# An antibody Fv against a Crinkler effector domain

The antibody covered a charged helical face, the partly hydrophobic loop that follows it, and the edge of the neighbouring strands. This surface belonged to a Crinkler effector protein N-terminal domain-containing protein from Peronosporaceae.

Target sequence: MVKLFCAIVGVAGSAFSVRVDESDSVDDLKKAIKEEKMYLFPADKLQLFLAKKDEGRGAWLTEADVNNGVKDTDGLTPLDVAGAPLNLVDLSAEDVRFRVTKEDIMAKKTPVHVLVVVPEGAVGSASETSKMDQVVQEVHEIGMSTQR

Starting Fv: VH: DVQLQESGPSLVKPSQTLSLTCSVTGDSDRPESWSWIRKFPGNRLEYMGYVNDSGNALYNPSLKSRISITRDTSKNQYYLDLNSVTTEDTATYYCANRDLDYWGQGTLVTVSA VL: DIVLTQSPATLSVTPGNSVSLSCRASQSISSSLHWYQQKSHESPRLLIKAVSTRMSGIPSRFSGSGSGTDFTLSINSVETEDFGMYFCQQDYGLPYTFGGGTKLEIK

Here is the predicted structure of the unmutated complex.
């Protein structure tokens, strides 16, 4: 099992972690993220990127980078081969081995390994409709309960 | 190896709460999402919901008002509570891991007056 | 809910012959379909993940195919240990659902 630190593109302070096996596929990682974040949309609607600068040649992004506004995925390698094992796409236990000092933690220089692009259109229209229906239903139920 | 074991009462009366425990052993440092599944008479399987690594749960909408799935990380135990049971809740109950590749042996719960 | 329809409900076969089990989804589920075996008095056992990925320890006579809405589990040269129930399961959309099962029995 490896622990991967993830963050949502365009959302400051969005860092979270998931645990997967390094032999799991990119699709398995998407499912782990979906269940950790409790997303209602299908996991294959997530777009994942290796959070390593210079198209995988550079350093890992940090929590501080995400908090300062990672707004897009420019210069990052997409994890777009669904069946690819994580240990073959720079997400092995060796690749993600935690080498953080106490000073790094205090400066928020802890690594982020995966950036996640969440689909707005697939969730936005359905979610807004469901929220409005739920609010109307809850108000109706409260009115009936108090009338008892 | 990861081993899962369901435990709890085998007989529950209607209107009571069905409470089951899933105990995970063999690989106690394997934190992931944990699921509950039940199999009705007649071989129909129903996914009930999961609790994730952060302790948050998501439920099958058909059960959302009656179900609670929780965890105790210090005991490596996961719990199912199903409120206000009827005879239609008679089933074999299983716990399983995130990928549904490790399952407990199942426990038959009969709901009868 | 995404409905998975398995056919046939019962499949009688002489050991040594080959069979195919069908699972059809009520909407596209991409490749998010999994196959389970359940023998009498046992828990479900994951055979094939994501349409075609055979789990460790599963004999090579088991194979899966399909995409979208139509999926098939194939068993080449059925052995006596293969008799039992077979379920497909989807995790594309919530709630996750199982098919009604196919009973594989001796002819």
């Amino acid at each position: 099992m490896v622990k991967l630190f993830c963050a949502i593109v365009g959302v400051a302070g969005s860092a979270f972690s998931v645990r997967v096996d390094e032999s799991d596929s990119v699709d398995d990682l998407k499912k782990a993220i979906k269940e950790e974040k409790m997303y209602l949309f299908p996991a294959d609607k997530l777009q994942l990127f290796l959070a390593k600068k210079d198209e995988g040649r550079g350093a890992w992004l940090t929590e501080a980078d995400v908090n300062n506004g990672v707004k897009d995925t420019d210069g990052l390698t997409p994890l777009d081969v669904a069946g690819a094992p994580l240990n073959l796409v720079d997400l092995s236990a060796e690749d993600v081995r935690f080498r953080v000092t106490k000073e790094d933690i205090m400066a928020k220089k802890t690594p982020v390994h995966v950036l996640v692009v969440v689909p707005e259109g697939a969730v936005g229209s359905a979610s807004e409709t469901s929220k409005m229906d739920q609010v109307v239903q809850e108000v109706h139920e409260i009115g009936m309960s108090t009338q008892r | 190896d990861v081993q899962l074991q369901e435990s709890g009462p085998s007989l529950v009366k209607p209107s009571q709460t069905l409470s089951l425990t899933c105990s995970v052993t063999g690989d106690s440092d394997r934190p992931e999402s944990w699921s509950w599944i039940r199999k009705f008479p007649g071989n129909r399987l129903e996914y009930m919901g999961y609790v994730n690594d952060s302790g948050n749960a998501l439920y099958n909408p058909s059960l959302k008002s009656r179900i609670s799935i929780t965890r105790d990380t210090s005991k490596n135990q996961y719990y199912l509570d199903l409120n206000s049971v009827t005879t239609e809740d008679t089933a074999t109950y299983y716990c399983a891991n995130r990928d549904l590749d490790y399952w407990g042996q199942g426990t038959l719960v009969t709901v009868s007056a | 809910d995404i409905v998975l329809t398995q056919s046939p409900a019962t499949l009688s076969v002489t050991p040594g012959n080959s069979v195919s089990l069908s699972c059809r989804a009520s909407q596209s589920i991409s490749s998010s379909l999994h196959w389970y075996q359940q023998k009498s008095h046992e828990s479900p056992r994951l055979l094939i993940k994501a349409v075609s990925t055979r789990m460790s320890g599963i004999p090579s006579r088991f194979s899966g195919s399909g995409s979208g809405t139509d999926f098939t589990l194939s068993i080449n040269s059925v052995e006596t240990e293969d008799f039992g129930m077979y379920f497909c399961q989807q995790d594309y959309g919530l709630p996750y659902t199982f098919g009604g099962g196919t009973k594989l029995e001796i002819k």

All structures and outcomes came from computational prediction, and binding was never measured. Numbering runs sequentially along each chain; antibody residues are marked VH or VL, and unmarked residues belong to the target. Each variant was built on and compared with the current lead, initially the starting Fv.

## The charged helix and its flanks

The first variant paired VH E32K in CDR-H1 with VL Y96M in CDR-L3, and ranked far worse. VH E32 had only grazed M1, whereas VL Y96 had hydrogen-bonded to E35 on the helix. Methionine cannot donate that bond, a plausible cause, but the variant's placement was too uncertain to assign new contacts.

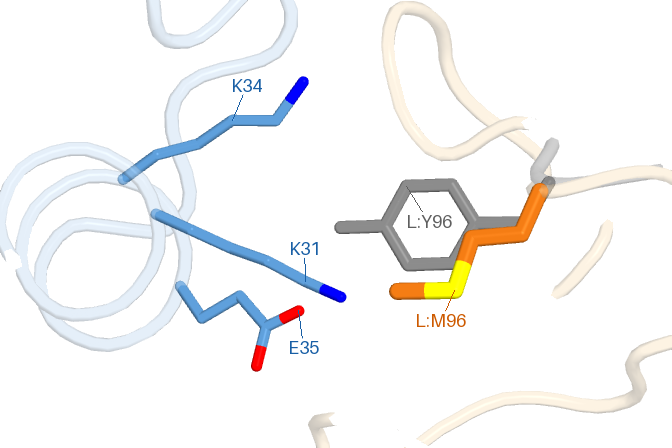
VL Y96M, overlaid on the earlier pose, is shown near K31, K34 and E35, with the old side chain gray, the new one orange and target residues blue. These views use one predicted model apiece and draw its polar contacts as dashes; a bond that most other predictions lack is treated as absent in the text.

With VL K49R in the framework and VL D91E in CDR-L3, predicted binding was reduced. The original residues had formed salt bridges with D28 and K31, respectively. Both substitutions preserved charge, yet no reliable pose emerged, suggesting that side-chain length or shape mattered in at least one pairing.

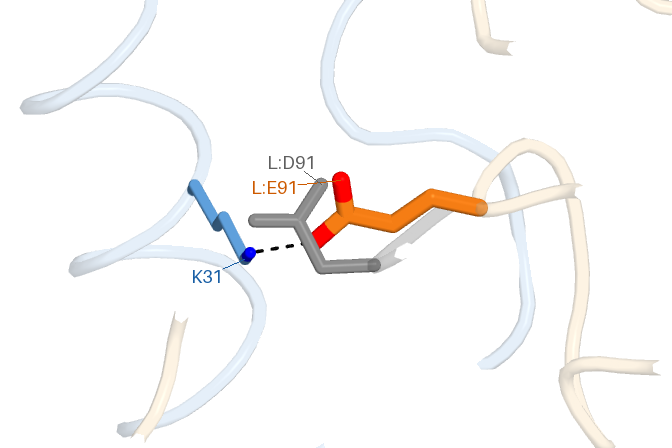
VL D91E is shown beside K31.

VH P31Y in CDR-H1 and VH N56S in CDR-H2 left the ranking about level. Tyrosine brushed R19 as proline had, and serine took over asparagine's packing against M38. In a shifted pose, VH S33 gained a hydrogen bond to E35 and VH R98 reached K31, without evident benefit. The starting Fv remained the current lead.

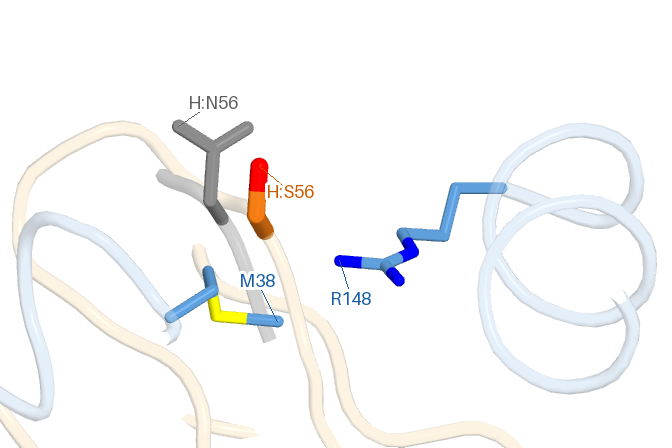
VH N56S is shown with M38 and R148.

## CDR-L3 and the hydrophobic loop

The variant carrying VH S33I in CDR-H1 and VL G93L in CDR-L3 ranked better and became the current lead. Isoleucine packed against E35, which serine had scarcely reached. Leucine covered F41 and P42, where glycine had made no lasting contact. The pose shifted, bringing VH D29 against M1 and taking VL L94 off L40. Burying more nonpolar surface probably helped, though neither substitution was tested alone.

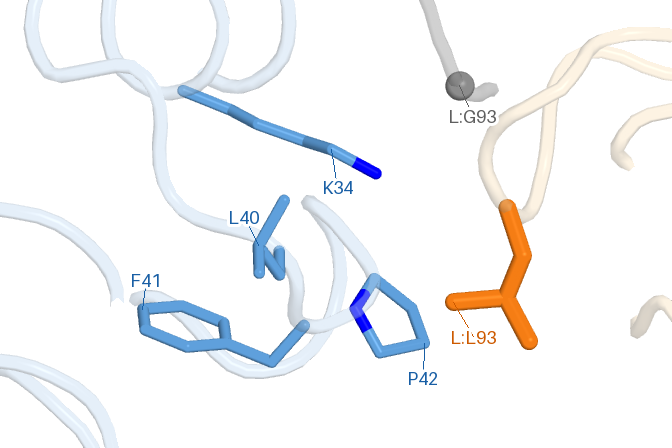
VL G93L is shown among K34, L40, F41 and P42.

VL L94P and VL Y96K, both in CDR-L3, improved predicted binding and were carried forward. Proline restored the contact with L40 that leucine had lost. Lysine replaced tyrosine's hydrogen bond to E35 with a salt bridge, a natural match for a carboxylate. As the pose adjusted, VH S54 added a backbone hydrogen bond to E36. Any of these changes could have contributed.

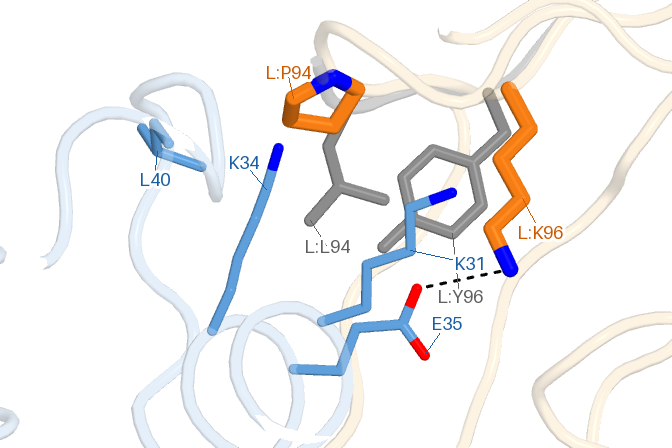
VL Y96K and VL L94P are shown with K31, K34, E35 and L40.

## The VH loops and the rim of the interface

Combining VH S54N in CDR-H2 with VH R98Y in CDR-H3 greatly reduced predicted binding. Serine had hydrogen-bonded to E36, while arginine had paired with D24 and rested on A32. The Fv now docked differently: asparagine made no persistent contact, and tyrosine met the target's D54, G58 and A59. Losing these polar anchors may have made the original site less attractive.

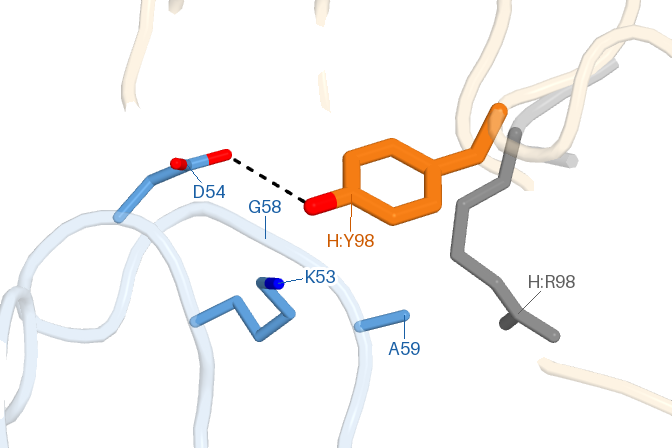
VH R98Y is shown with the target's K53, D54, G58 and A59, with the old binder overlaid on the new pose.

Predicted binding was essentially unchanged by VH R30F in CDR-H1 and VH D53L in CDR-H2. Arginine had only skimmed M1; phenylalanine lay against K3 and R19 and formed a backbone hydrogen bond with R19. Leucine kept aspartate's backbone bond to E36 and packed there without the opposing negative charge. However, the shifted pose lost the links from VH N52 to E35 and VH R98 to D24, perhaps cancelling the gains. The pair was not kept.

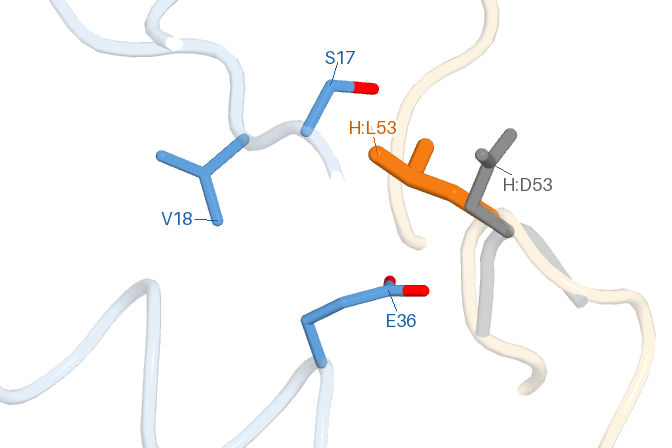
VH D53L is shown near S17, V18 and E36, with the old binder overlaid on the new pose.

VH D29G in CDR-H1 with VL S30G in CDR-L1 ranked about the same as the current lead, which stayed in place. Aspartate had touched M1 but sat near the like-charged D21; its replacement just grazed R19. On VL, a faint contact with D44 disappeared. Both side chains appeared dispensable.

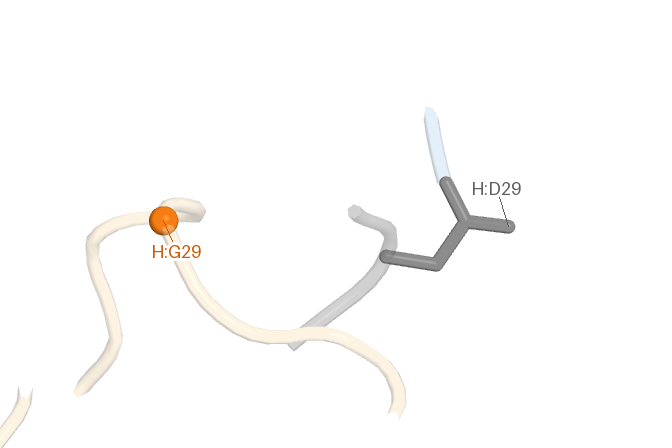
VH D29G is shown with the old binder overlaid on the new pose, with no target residue close enough to draw.

The pairing of VH D29S with VL Y92L in CDR-L3 ranked worse. Serine gave up the M1 contact, while leucine retained tyrosine's backbone bond to K34 and its packing on P42. The pose shifted, but the contacts did not explain the decline. Since glycine had been tolerated at VH 29, loss of the aromatic ring was the likelier, though unproven, cause.

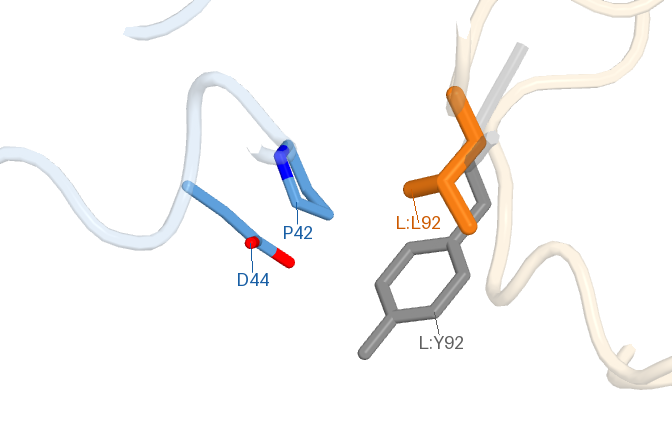
VL Y92L is shown beside P42 and D44.

VH I33P and VH N52T, the latter in CDR-H2, made little difference to the ranking and were not retained. Proline abandoned isoleucine's packing on E35. Threonine lacked asparagine's hydrogen bonds to the backbone of E35 and E36, but lay against E36 and M38. That packing may have compensated, even though the shifted pose also separated VH R98 from D24.

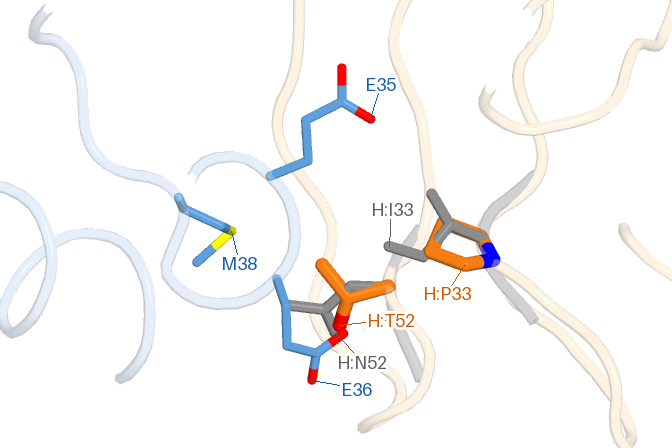
VH N52T and VH I33P are shown with E35, E36 and M38, with the old binder overlaid on the new pose.

## CDR-L3 at the helix

VL D91F together with VL Y92I ranked far worse. Aspartate had formed a salt bridge with K31, and tyrosine had contacted K34 and P42. No dependable pose was found for the variant. Phenylalanine cannot balance a lysine's charge, which offered one explanation, but the tyrosine was lost at the same time.

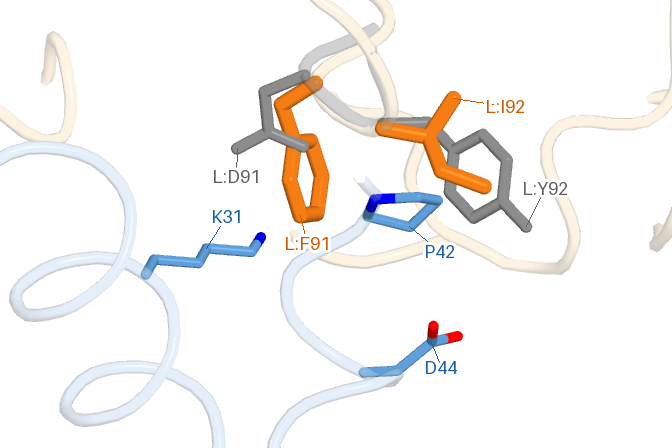
VL Y92I and VL D91F are shown near K31, P42 and D44, overlaid on the earlier pose.

Predicted binding was reduced by VL D91E and VL P94G. Glutamate kept the K31 salt bridge, but the longer side chain placed its charge near E35. Glycine retained only a trace of proline's contact with L40. The pose also shifted, costing VH S54 its backbone bond to E36 and VH L58 its packing on M38. Repulsion and looser packing were both plausible causes.

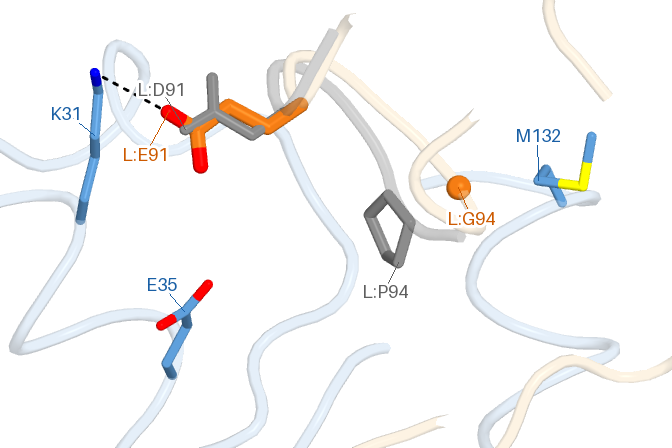
VL D91E and VL P94G are shown with K31, E35 and M132, with the old binder overlaid on the new pose.

## The strand edge and the acidic patch

VH R30E in CDR-H1, combined with VH D101S in CDR-H3, ranked better and became the current lead. Where arginine had merely brushed M1, glutamate formed a salt bridge with K3 and packed against R19, complementing these basic strand residues. VH 101 had no stable target contact before or after, although removing its charge may have acted indirectly.

The pose shifted as well. VH R98 exchanged D24 for a salt bridge with E35, VH I33 reached E36, and VL S32 hydrogen-bonded to K31, while VH N52 lost its bond to the E35 backbone. The gain could therefore have arisen across the interface.

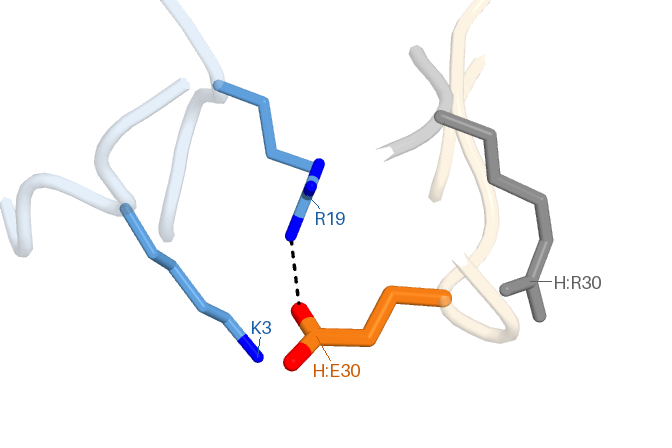
VH R30E is shown with K3 and R19, with the old binder overlaid on the new pose.

Introducing VH R98S and VL K49L sharply reduced predicted binding. Arginine had packed on A32 and paired with E35, and lysine had bridged D24 and D28. Neither replacement held a contact, and the Fv adopted a different pose. The acidic face seemed to need at least one of these positive charges.

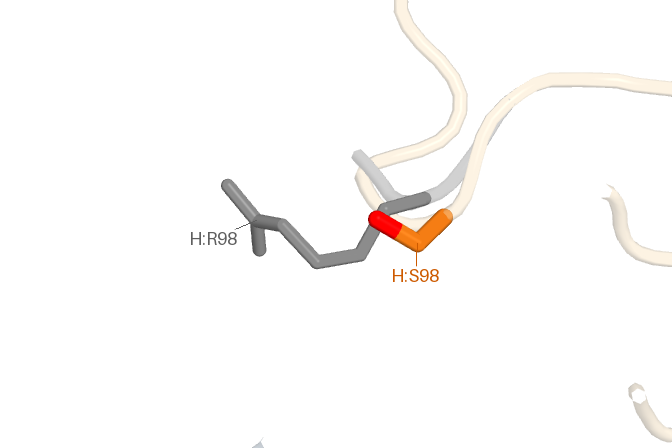
VH R98S is shown with the old binder overlaid on the new pose, with no target residue close enough to draw.

VH D29I and VH W34V, both in CDR-H1, left predicted binding about unchanged and were not adopted. Neither position engaged the target steadily before or after. A shift in pose broke the VH E30 salt bridge to K3 and the VH I33 contact with E36, suggesting that neither was essential.

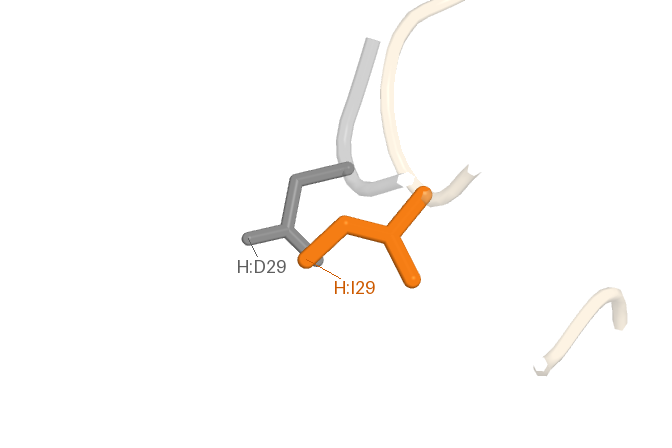
VH D29I is shown with the old binder overlaid on the new pose, with no target residue close enough to draw.

## CDR-H2 at the end of the helix

The variant with VH P31W and VH N52R ranked far worse. Tryptophan packed on M1, whereas proline had grazed R19. Arginine kept asparagine's contacts with E36, adding a salt bridge there and packing on M38. But the pose shifted: VH E30 left K3 and R19 for M1, VH I33 lost E36, and VH E32 approached that residue's like charge. The added bulk may have disturbed the fit, though the contacts only partly explained so large a decline.

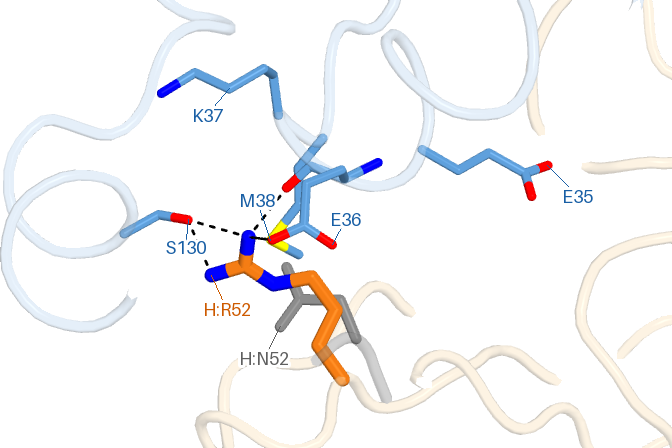
VH N52R is shown among E35, E36, K37, M38 and S130, with the old binder overlaid on the new pose.

VH L58I in CDR-H2 and VL H34K in CDR-L1 produced no appreciable change in ranking and were not kept. Isoleucine held on to M38 but lost leucine's contact with L40, while lysine dropped histidine's slight contact with K31. New packing of VH Y50 and VH N52 on M38 may have made up the difference.

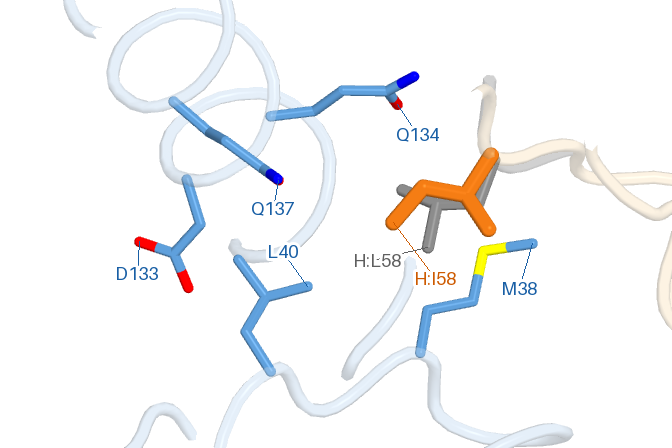
VH L58I is shown with M38, L40, D133, Q134 and Q137.

## The interface as a whole

The best design carried VH R30E, VH S33I, VH D101S, VL G93L, VL L94P and VL Y96K. It ranked far better than the starting Fv, and its interface was predicted with confidence.

Final Fv: VH: DVQLQESGPSLVKPSQTLSLTCSVTGDSDEPEIWSWIRKFPGNRLEYMGYVNDSGNALYNPSLKSRISITRDTSKNQYYLDLNSVTTEDTATYYCANRDLSYWGQGTLVTVSA VL: DIVLTQSPATLSVTPGNSVSLSCRASQSISSSLHWYQQKSHESPRLLIKAVSTRMSGIPSRFSGSGSGTDFTLSINSVETEDFGMYFCQQDYLPPKTFGGGTKLEIK

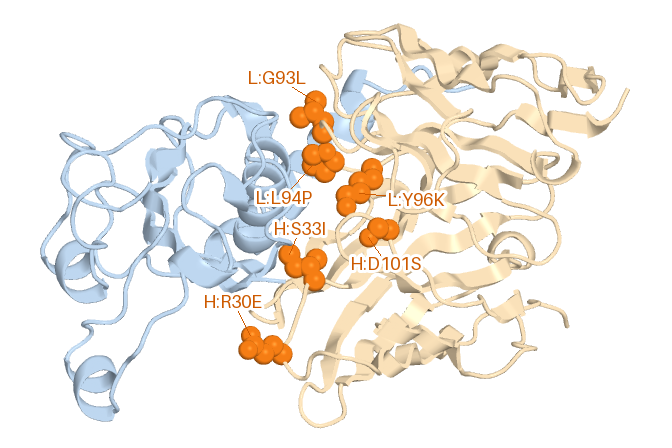
The final complex is shown with the target pale blue, the binder pale orange and side chains that differ from the start as orange spheres.

Although substitutions were always tested in pairs, the predictions consistently favored charge complementarity along the helix: lysine at VL 49 for D24 and D28, arginine at VH 98 and lysine at VL 96 for E35, and a short aspartate at VL 91 for K31. Compact polar residues at VH 52 and VH 54 suited E36, with VH Y50 and VH I33 packing against E35. The hydrophobic loop was best served by VL Y92, VL L93 and VL P94 over L40, F41 and P42, and an aliphatic side chain at VH 58 on M38. Glutamate at VH 30 suited the basic strand edge, while VH 29 tolerated varied side chains.

The predictions disfavored variants that removed the charged anchors, lengthened VL D91, replaced VL Y92 with an aliphatic residue, or added bulk at VH 31 and VH 52 together. Extra contacts counted for little when they displaced the surrounding fit.